# A nanobody interface with a Bradyrhizobium carrier domain

The target is a carrier domain-containing protein from Bradyrhizobium, possibly represented here by a single domain. The site spans helices and adjoining loops, where leucines lie among small polar and charged residues.

Target sequence: MPPNTGQTLALVYGCLDEINDLRPPEEAIEKRPDVLLVGEGGSLDSLALTMLILNLERQASKMSGKEISLLDGRELEDNLARFATPAALAELVDEAVGA

Starting nanobody (VHH) sequence: QVQLQESGGGLVQTGGSLRLSCKASGRTFLYMVIAWSRQAPGKQREFVASIFVILGETYYSGSVKGRFTVSRDNAKETVYLQMNDLKPEDSAVYYCAAGVPVSYDFSPGIFDYWGRGTQVTVSS

The two are predicted to dock like this:
Amino acid sequence: MPPNTGQTLALVYGCLDEINDLRPPEEAIEKRPDVLLVGEGGSLDSLALTMLILNLERQASKMSGKEISLLDGRELEDNLARFATPAALAELVDEAVGA
Amino acid sequence: QVQLQESGGGLVQTGGSLRLSCKASGRTFLYMVIAWSRQAPGKQREFVASIFVILGETYYSGSVKGRFTVSRDNAKETVYLQMNDLKPEDSAVYYCAAGVPVSYDFSPGIFDYWGRGTQVTVSS
């Protein structure tokens, strides 16, 4: 059972809105749980991914009262699935906040 | 916050190769863009090459594209600059720089952290 997917997923979508504000409308990222963000066919380059992760960390820290790091203790190349979609990223955020 | 240490400079003949290393410590390496810049006597520091550590994407100045390759070893928190087909005009002090990326502007003025530099001299 996912613990709080609706609220965390909405947070991820908000961070995608900030990315989309910097893009032409035809390049906007769809806000769906399964859209591919990272990996083969993913829509984020390194700059956009870094901005997304830092913004998520900032928002999650504000919400939880803790200092949240989504990359701490992880090798990105070994764990790209954790960042691949909004749903996966929401679960990663939930784990970081709950820990 | 971030400490950077370059190594691997030296004297090499035209057409030769060198590999520079930049050890980054004290900060979250994966969030960084790391760049190499160089400064020859009487000239301003200029961008050479950069890497976004998070996905390994690389960028090069036109003067070095095709001859230089930047890479990373995340376990060692180290970025490398492989310099092939070196020319006398590549002679300079090479600096490693780091910052959190905010754009695709890699000019030296945007970076907050700098190493001490390593000299590369290419002889005729």

All structures and binding effects described here are computed, and none is measured. Numbering is sequential along each chain rather than by an antibody scheme.

In the starting model, Y31 of the binder's CDR1 loop rests against target L54, E57 and L71. In CDR2, F52, I54, L55 and the binder's own E57 gather around target S46, while P101 and Y104 of CDR3 cover target L47. Each variant carries one or more swaps in the parent, the best binder up to that point.

## CDR2 and CDR3 around target D45, S46 and L47

With E57→K/Y104→I, the modelled interaction gets much weaker. In the parent, binder E57 hydrogen-bonds to the side chain and backbone of target S46, and Y104 hydrogen-bonds to target D45. Lysine cannot accept hydrogen bonds as glutamate does, and isoleucine has no hydroxyl. Either loss could matter, but the variant cannot be placed reliably on the target.

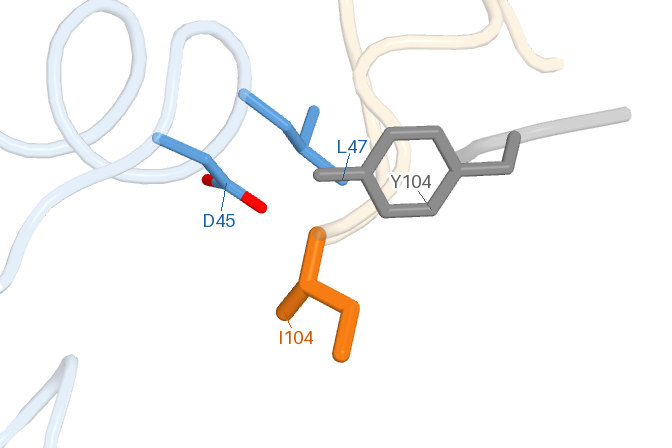
Y104→I overlaid on the parent's pose near target D45 and L47, with the old side chain gray, the new one orange and target residues blue. In every panel, a dashed line is a polar contact in that particular model; the text goes by what most predictions agree on, which may be fewer bonds.

F52→V/V102→W is expected to reduce affinity. Binder V52 still meets target S46 but loses the ring's contact with L47, and binder E57 loses its bond to the S46 backbone. W102 reaches target M51, which apparently does not compensate for the looser CDR2 fit.

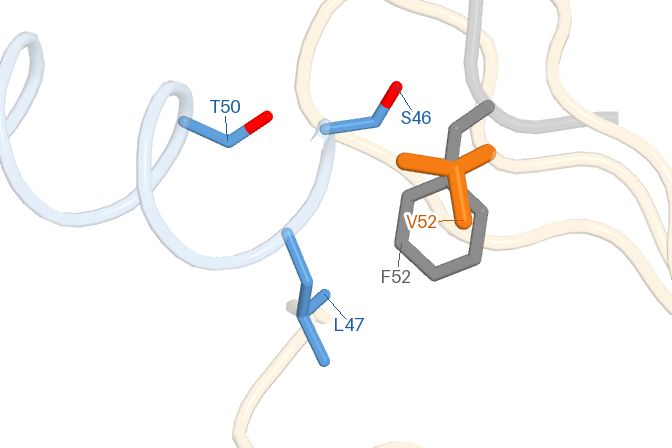
F52→V beside target S46, L47 and T50.

M32→L/V102→T strengthens the modelled interaction and becomes the parent. Binder position 32 has no lasting target contact before or after, and T102 only grazes target L47, as valine did. The contacts do not explain the gain.

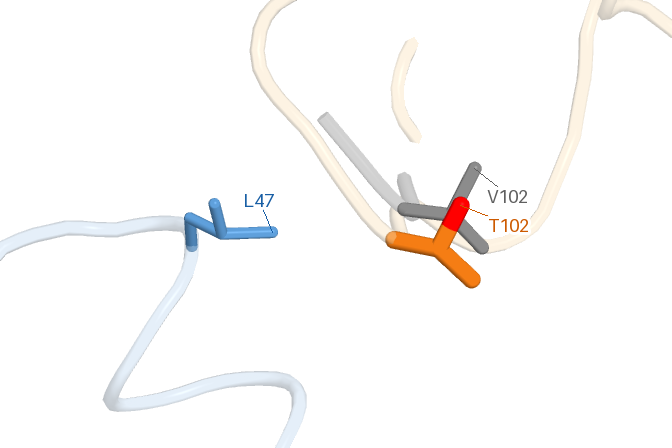
V102→T next to target L47.

A large drop in affinity is predicted for S103→N/Y104→F. Binder S103 only brushes target L47 in the parent, whereas Y104 supplies the hydroxyl that bonds to target D45. Removing that hydroxyl is a plausible cause, although the variant has no dependable pose and the asparagine may contribute.

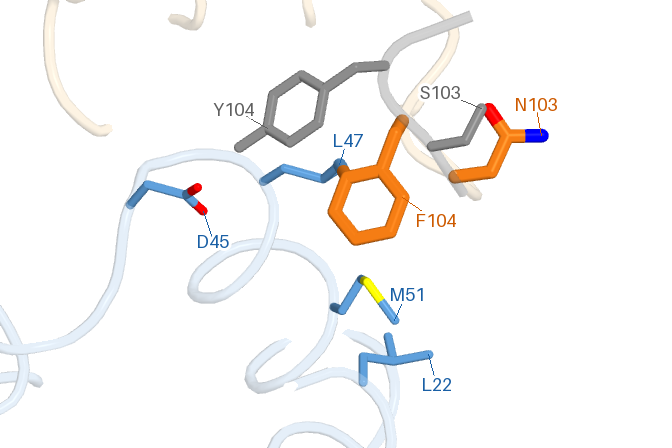
S103→N/Y104→F with target L22, D45, L47 and M51.

F52→W/E57→Q makes the modelled interaction far weaker, with no clear binding arrangement. Tryptophan may be too bulky for the space binder F52 occupies against target S46 and L47. Glutamine, being neutral, may also accept hydrogen bonds from S46 less well than a carboxylate does.

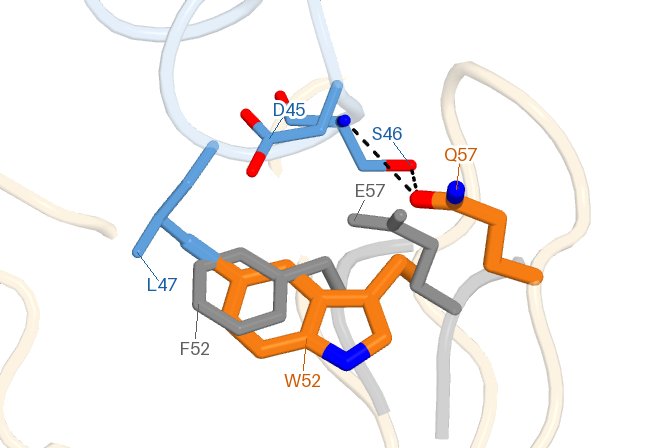
F52→W/E57→Q near target D45, S46 and L47.

G56→S/S103→P is expected to reduce affinity sharply. In the parent, binder G56 makes no steady contact and S103 scarcely reaches target L47, and the variant's own contacts are uncertain. The cause may be loop shape, since both replacing glycine and introducing proline restrict the backbone.

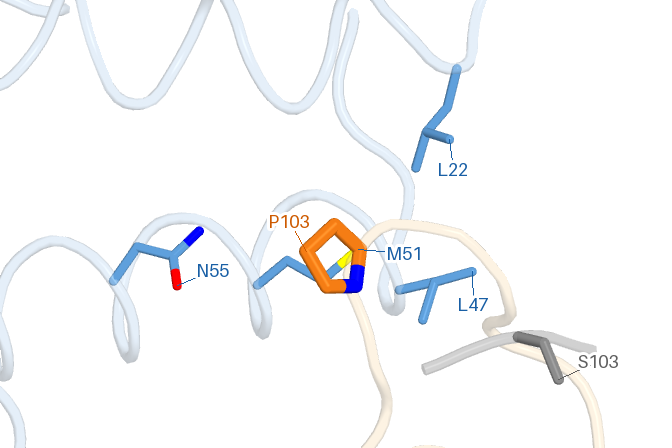
S103→P superimposed on the parent's pose, with target L22, L47, M51 and N55.

## The CDR1 edge and the bond to target S46

The modelled interaction gets stronger with L30→G/G99→R, and both swaps are kept. Binder L30 lies against target L71 and L76, whereas glycine only skims L71 and G73. Position 99 has no steady contact in either form. Elsewhere, binder L55 gains contact with target D45, and binder N74 with target L76. Removing the leucine may let the nanobody settle differently, but its effect cannot be separated from the arginine's.

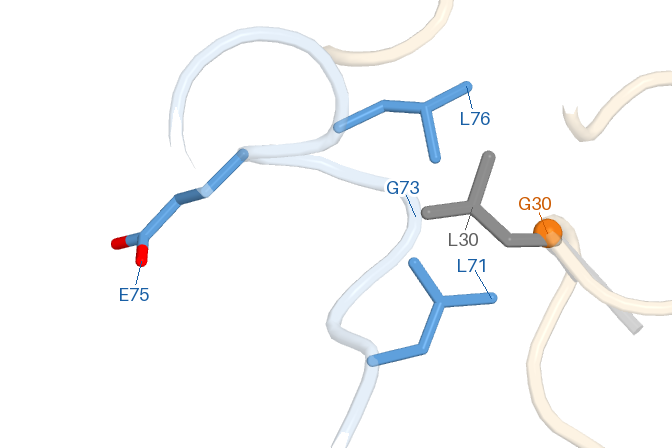
L30→G beside target L71, G73, E75 and L76.

On its own, binder E57→D is expected to enhance affinity, and it is carried forward. Aspartate keeps the hydrogen bond to the side chain of target S46 and gives up the one to its backbone. The shorter residue may hold the same charge in place at less cost in flexibility, so a lost hydrogen bond need not be a penalty.

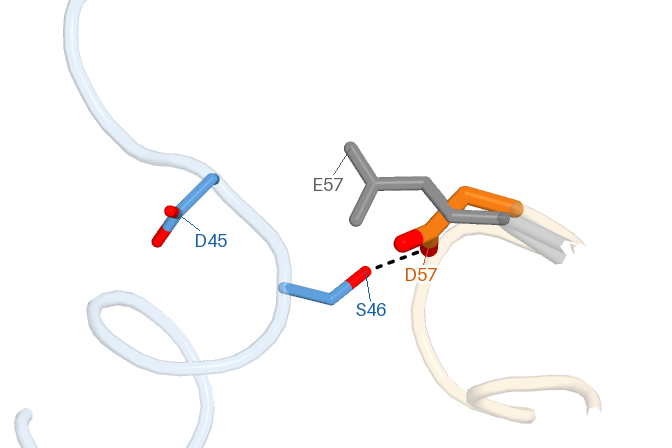
Binder E57→D with target D45 and S46.

F29→Y/I110→R gives a stronger modelled interaction and is the new parent. Binder Y29 lies against target G73 as phenylalanine did, and position 110 remains without a stable contact. A salt bridge appears between binder framework residue R72 and target E77. This suggests an indirect benefit, which cannot be assigned to either swap.

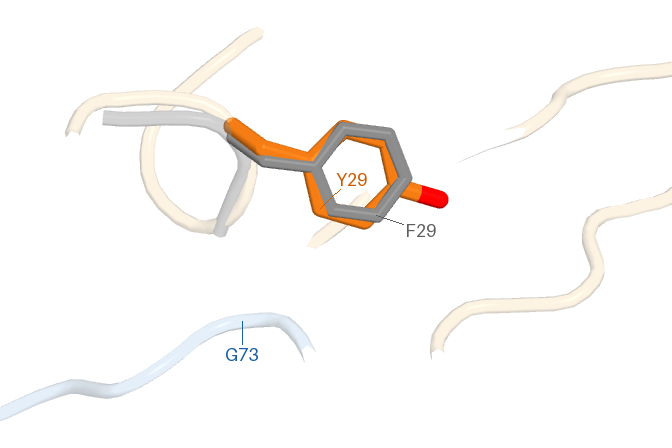
F29→Y against target G73.

## Aromatic contacts across the binder's loops

Y29→L/Y104→F is expected to reduce affinity greatly. Binder L29 loses the contact with target G73, while F104 stays against target L47 but no longer bonds to D45. Both variants containing F104 fare badly, which points to the hydroxyl, although neither tests it alone.

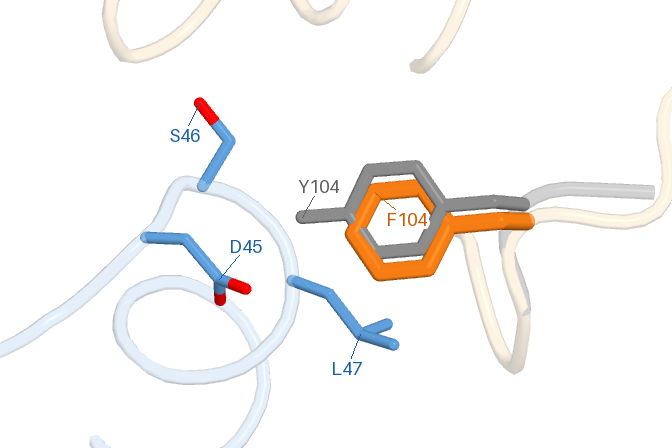
Y104→F near target D45, S46 and L47.

With Y31→Q/F52→W, the modelled interaction weakens markedly and no reliable pose emerges. In the parent, binder Y31 contacts target T50, L54, E57 and L71 and hydrogen-bonds to that glutamate. Glutamine can form hydrogen bonds but offers the leucines no broad ring, and W52 may again crowd target S46.

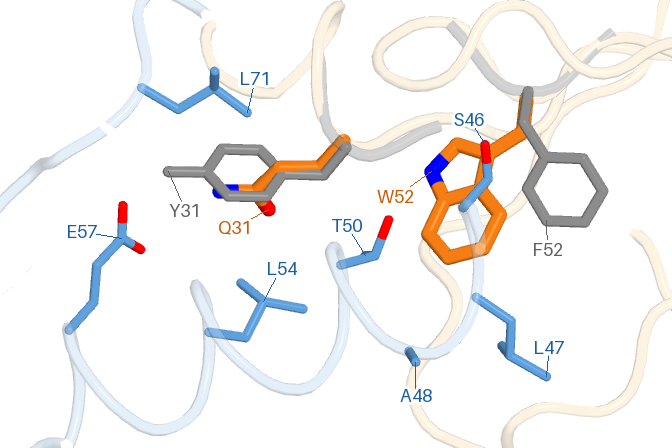
Y31→Q/F52→W overlaid on the parent's pose, with target S46, L47, A48, T50, L54, E57 and L71.

Predicted affinity falls steeply for P101→R/Y104→H. Binder P101 fits against target L47 and T50, a spot that probably suits a compact, nonpolar ring better than a long, charged chain. Histidine is shorter than tyrosine and may not reach target D45. The variant's placement is too uncertain to confirm either idea.

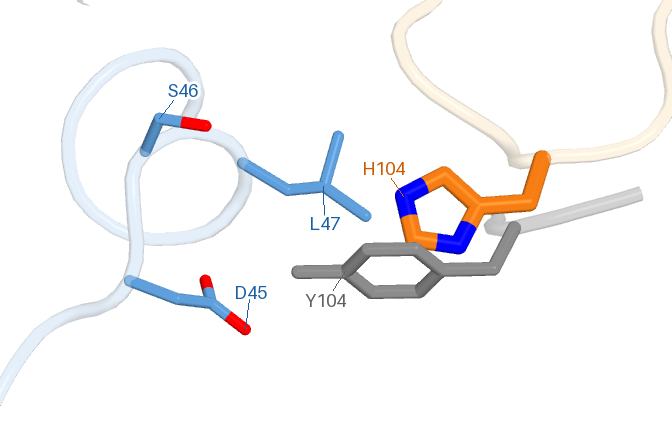
Y104→H beside target D45, S46 and L47.

## The target's helical face from S46 to E57

The single swap I54→F weakens the modelled interaction. Binder I54 touches target S46 and L49. Phenylalanine keeps L49 and extends to target T50, I53, L71, L76, L80 and F83, but leaves S46. The wider hydrophobic contact brings no net benefit, perhaps because accommodating the ring disturbs the fit of CDR2 around that serine.

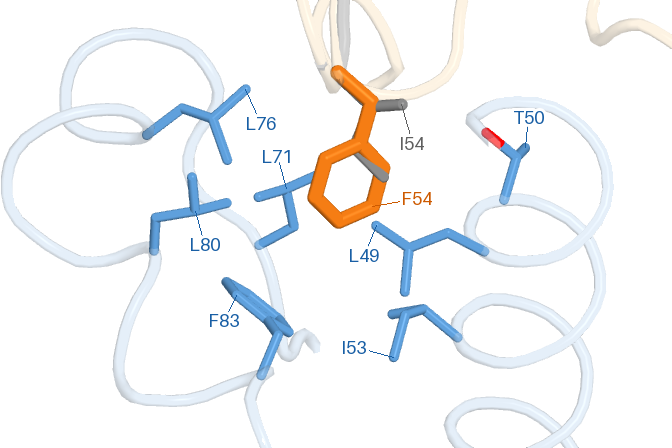
I54→F among target L49, T50, I53, L71, L76, L80 and F83.

Y31→V/S103→F is expected to reduce affinity by a wide margin. Valine cannot reproduce the hydrogen bond from binder Y31 to target E57 and is probably too short to span target L54 and L71. Phenylalanine also adds bulk where serine only brushed target L47. Without a trustworthy pose, both explanations remain open.

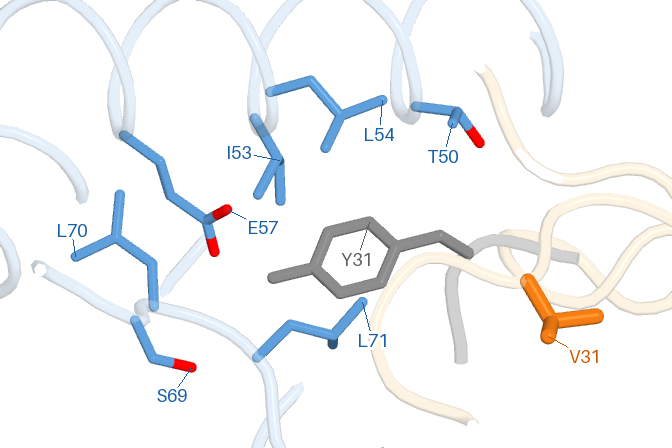
Y31→V superimposed on the parent's pose, with target T50, I53, L54, E57, S69, L70 and L71.

For Y31→R/D57→Y, the modelled interaction is much weaker and the binding geometry is unresolved. Arginine could in principle pair with target E57, but it lacks the aromatic ring that covers the nearby leucines. At binder position 57, a large ring replaces the small carboxylate bonded to target S46, which may be costly too.

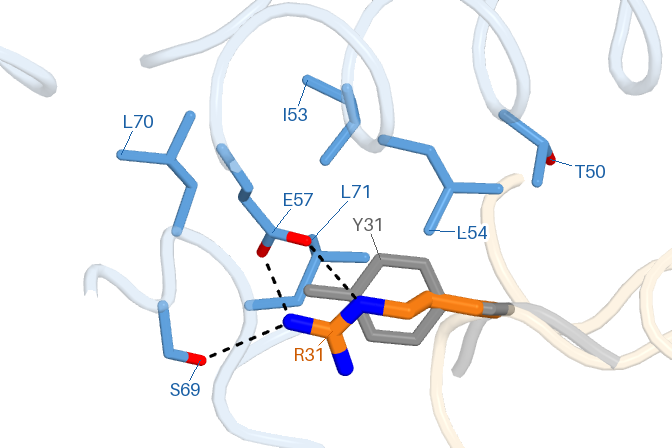
Y31→R with target T50, I53, L54, E57, S69, L70 and L71.

F52→R alone is expected to cause a large loss of affinity. The parent's ring sits against target S46, whereas the variant finds no convincing position. A flexible, charged side chain probably suits this close contact poorly. Together with the valine and tryptophan variants, this suggests that binder position 52 needs a nonpolar group of about phenylalanine's size.

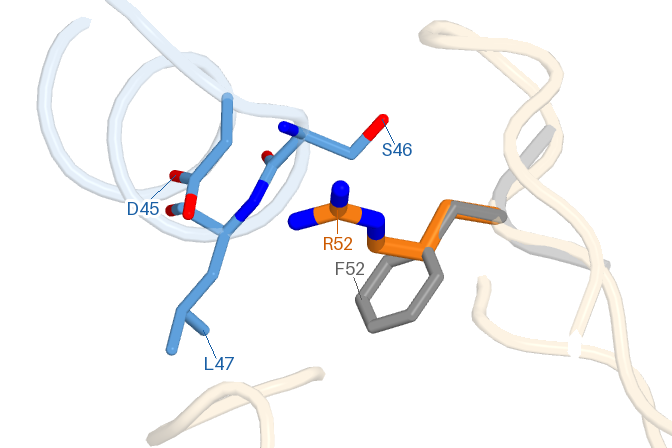
F52→R overlaid on the parent's pose near target D45, S46 and L47.

## The interface as a whole

The best design carries F29→Y/L30→G/M32→L/E57→D/G99→R/V102→T/I110→R. Its interface is predicted with confidence, and its modelled interaction is far stronger than that of the starting nanobody.

Final sequence: QVQLQESGGGLVQTGGSLRLSCKASGRTYGYLVIAWSRQAPGKQREFVASIFVILGDTYYSGSVKGRFTVSRDNAKETVYLQMNDLKPEDSAVYYCAARVPTSYDFSPGRFDYWGRGTQVTVSS

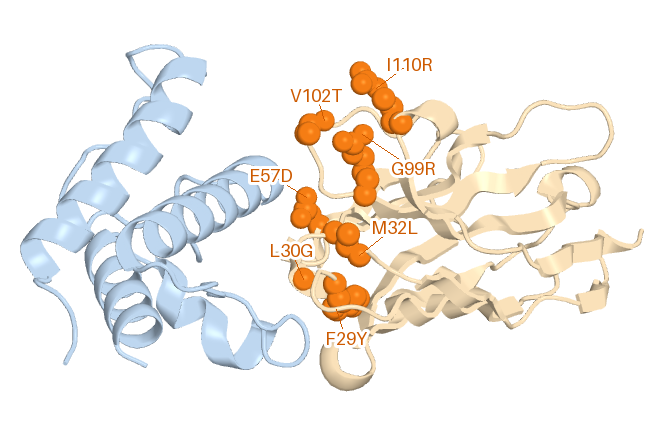
The final complex, with the target pale blue, the binder pale orange and side chains that differ from the start as orange spheres.

The predictions favor tyrosines at binder positions 31 and 104, each combining contact with leucine and a hydrogen bond to an acidic residue, target E57 and D45 respectively. Around target S46, they favor phenylalanine at binder position 52, isoleucine over phenylalanine at 54 and a short carboxylate at 57. These CDR2 preferences rest on single swaps, while the case for the tyrosines rests on paired ones. Binder L55 and P101 complete the nonpolar surface.

At the edges, the favored design has an aromatic residue at position 29, glycine at 30, and salt bridges from binder R27 and R72 to target E67 and E77. The predictions argue against replacing Y31 or Y104, adding positive charge or bulk around target S46, and possibly stiffening the loops at binder positions 56 and 103. They favor keeping the central rings and hydrogen-bonding groups while adjusting the residues around them.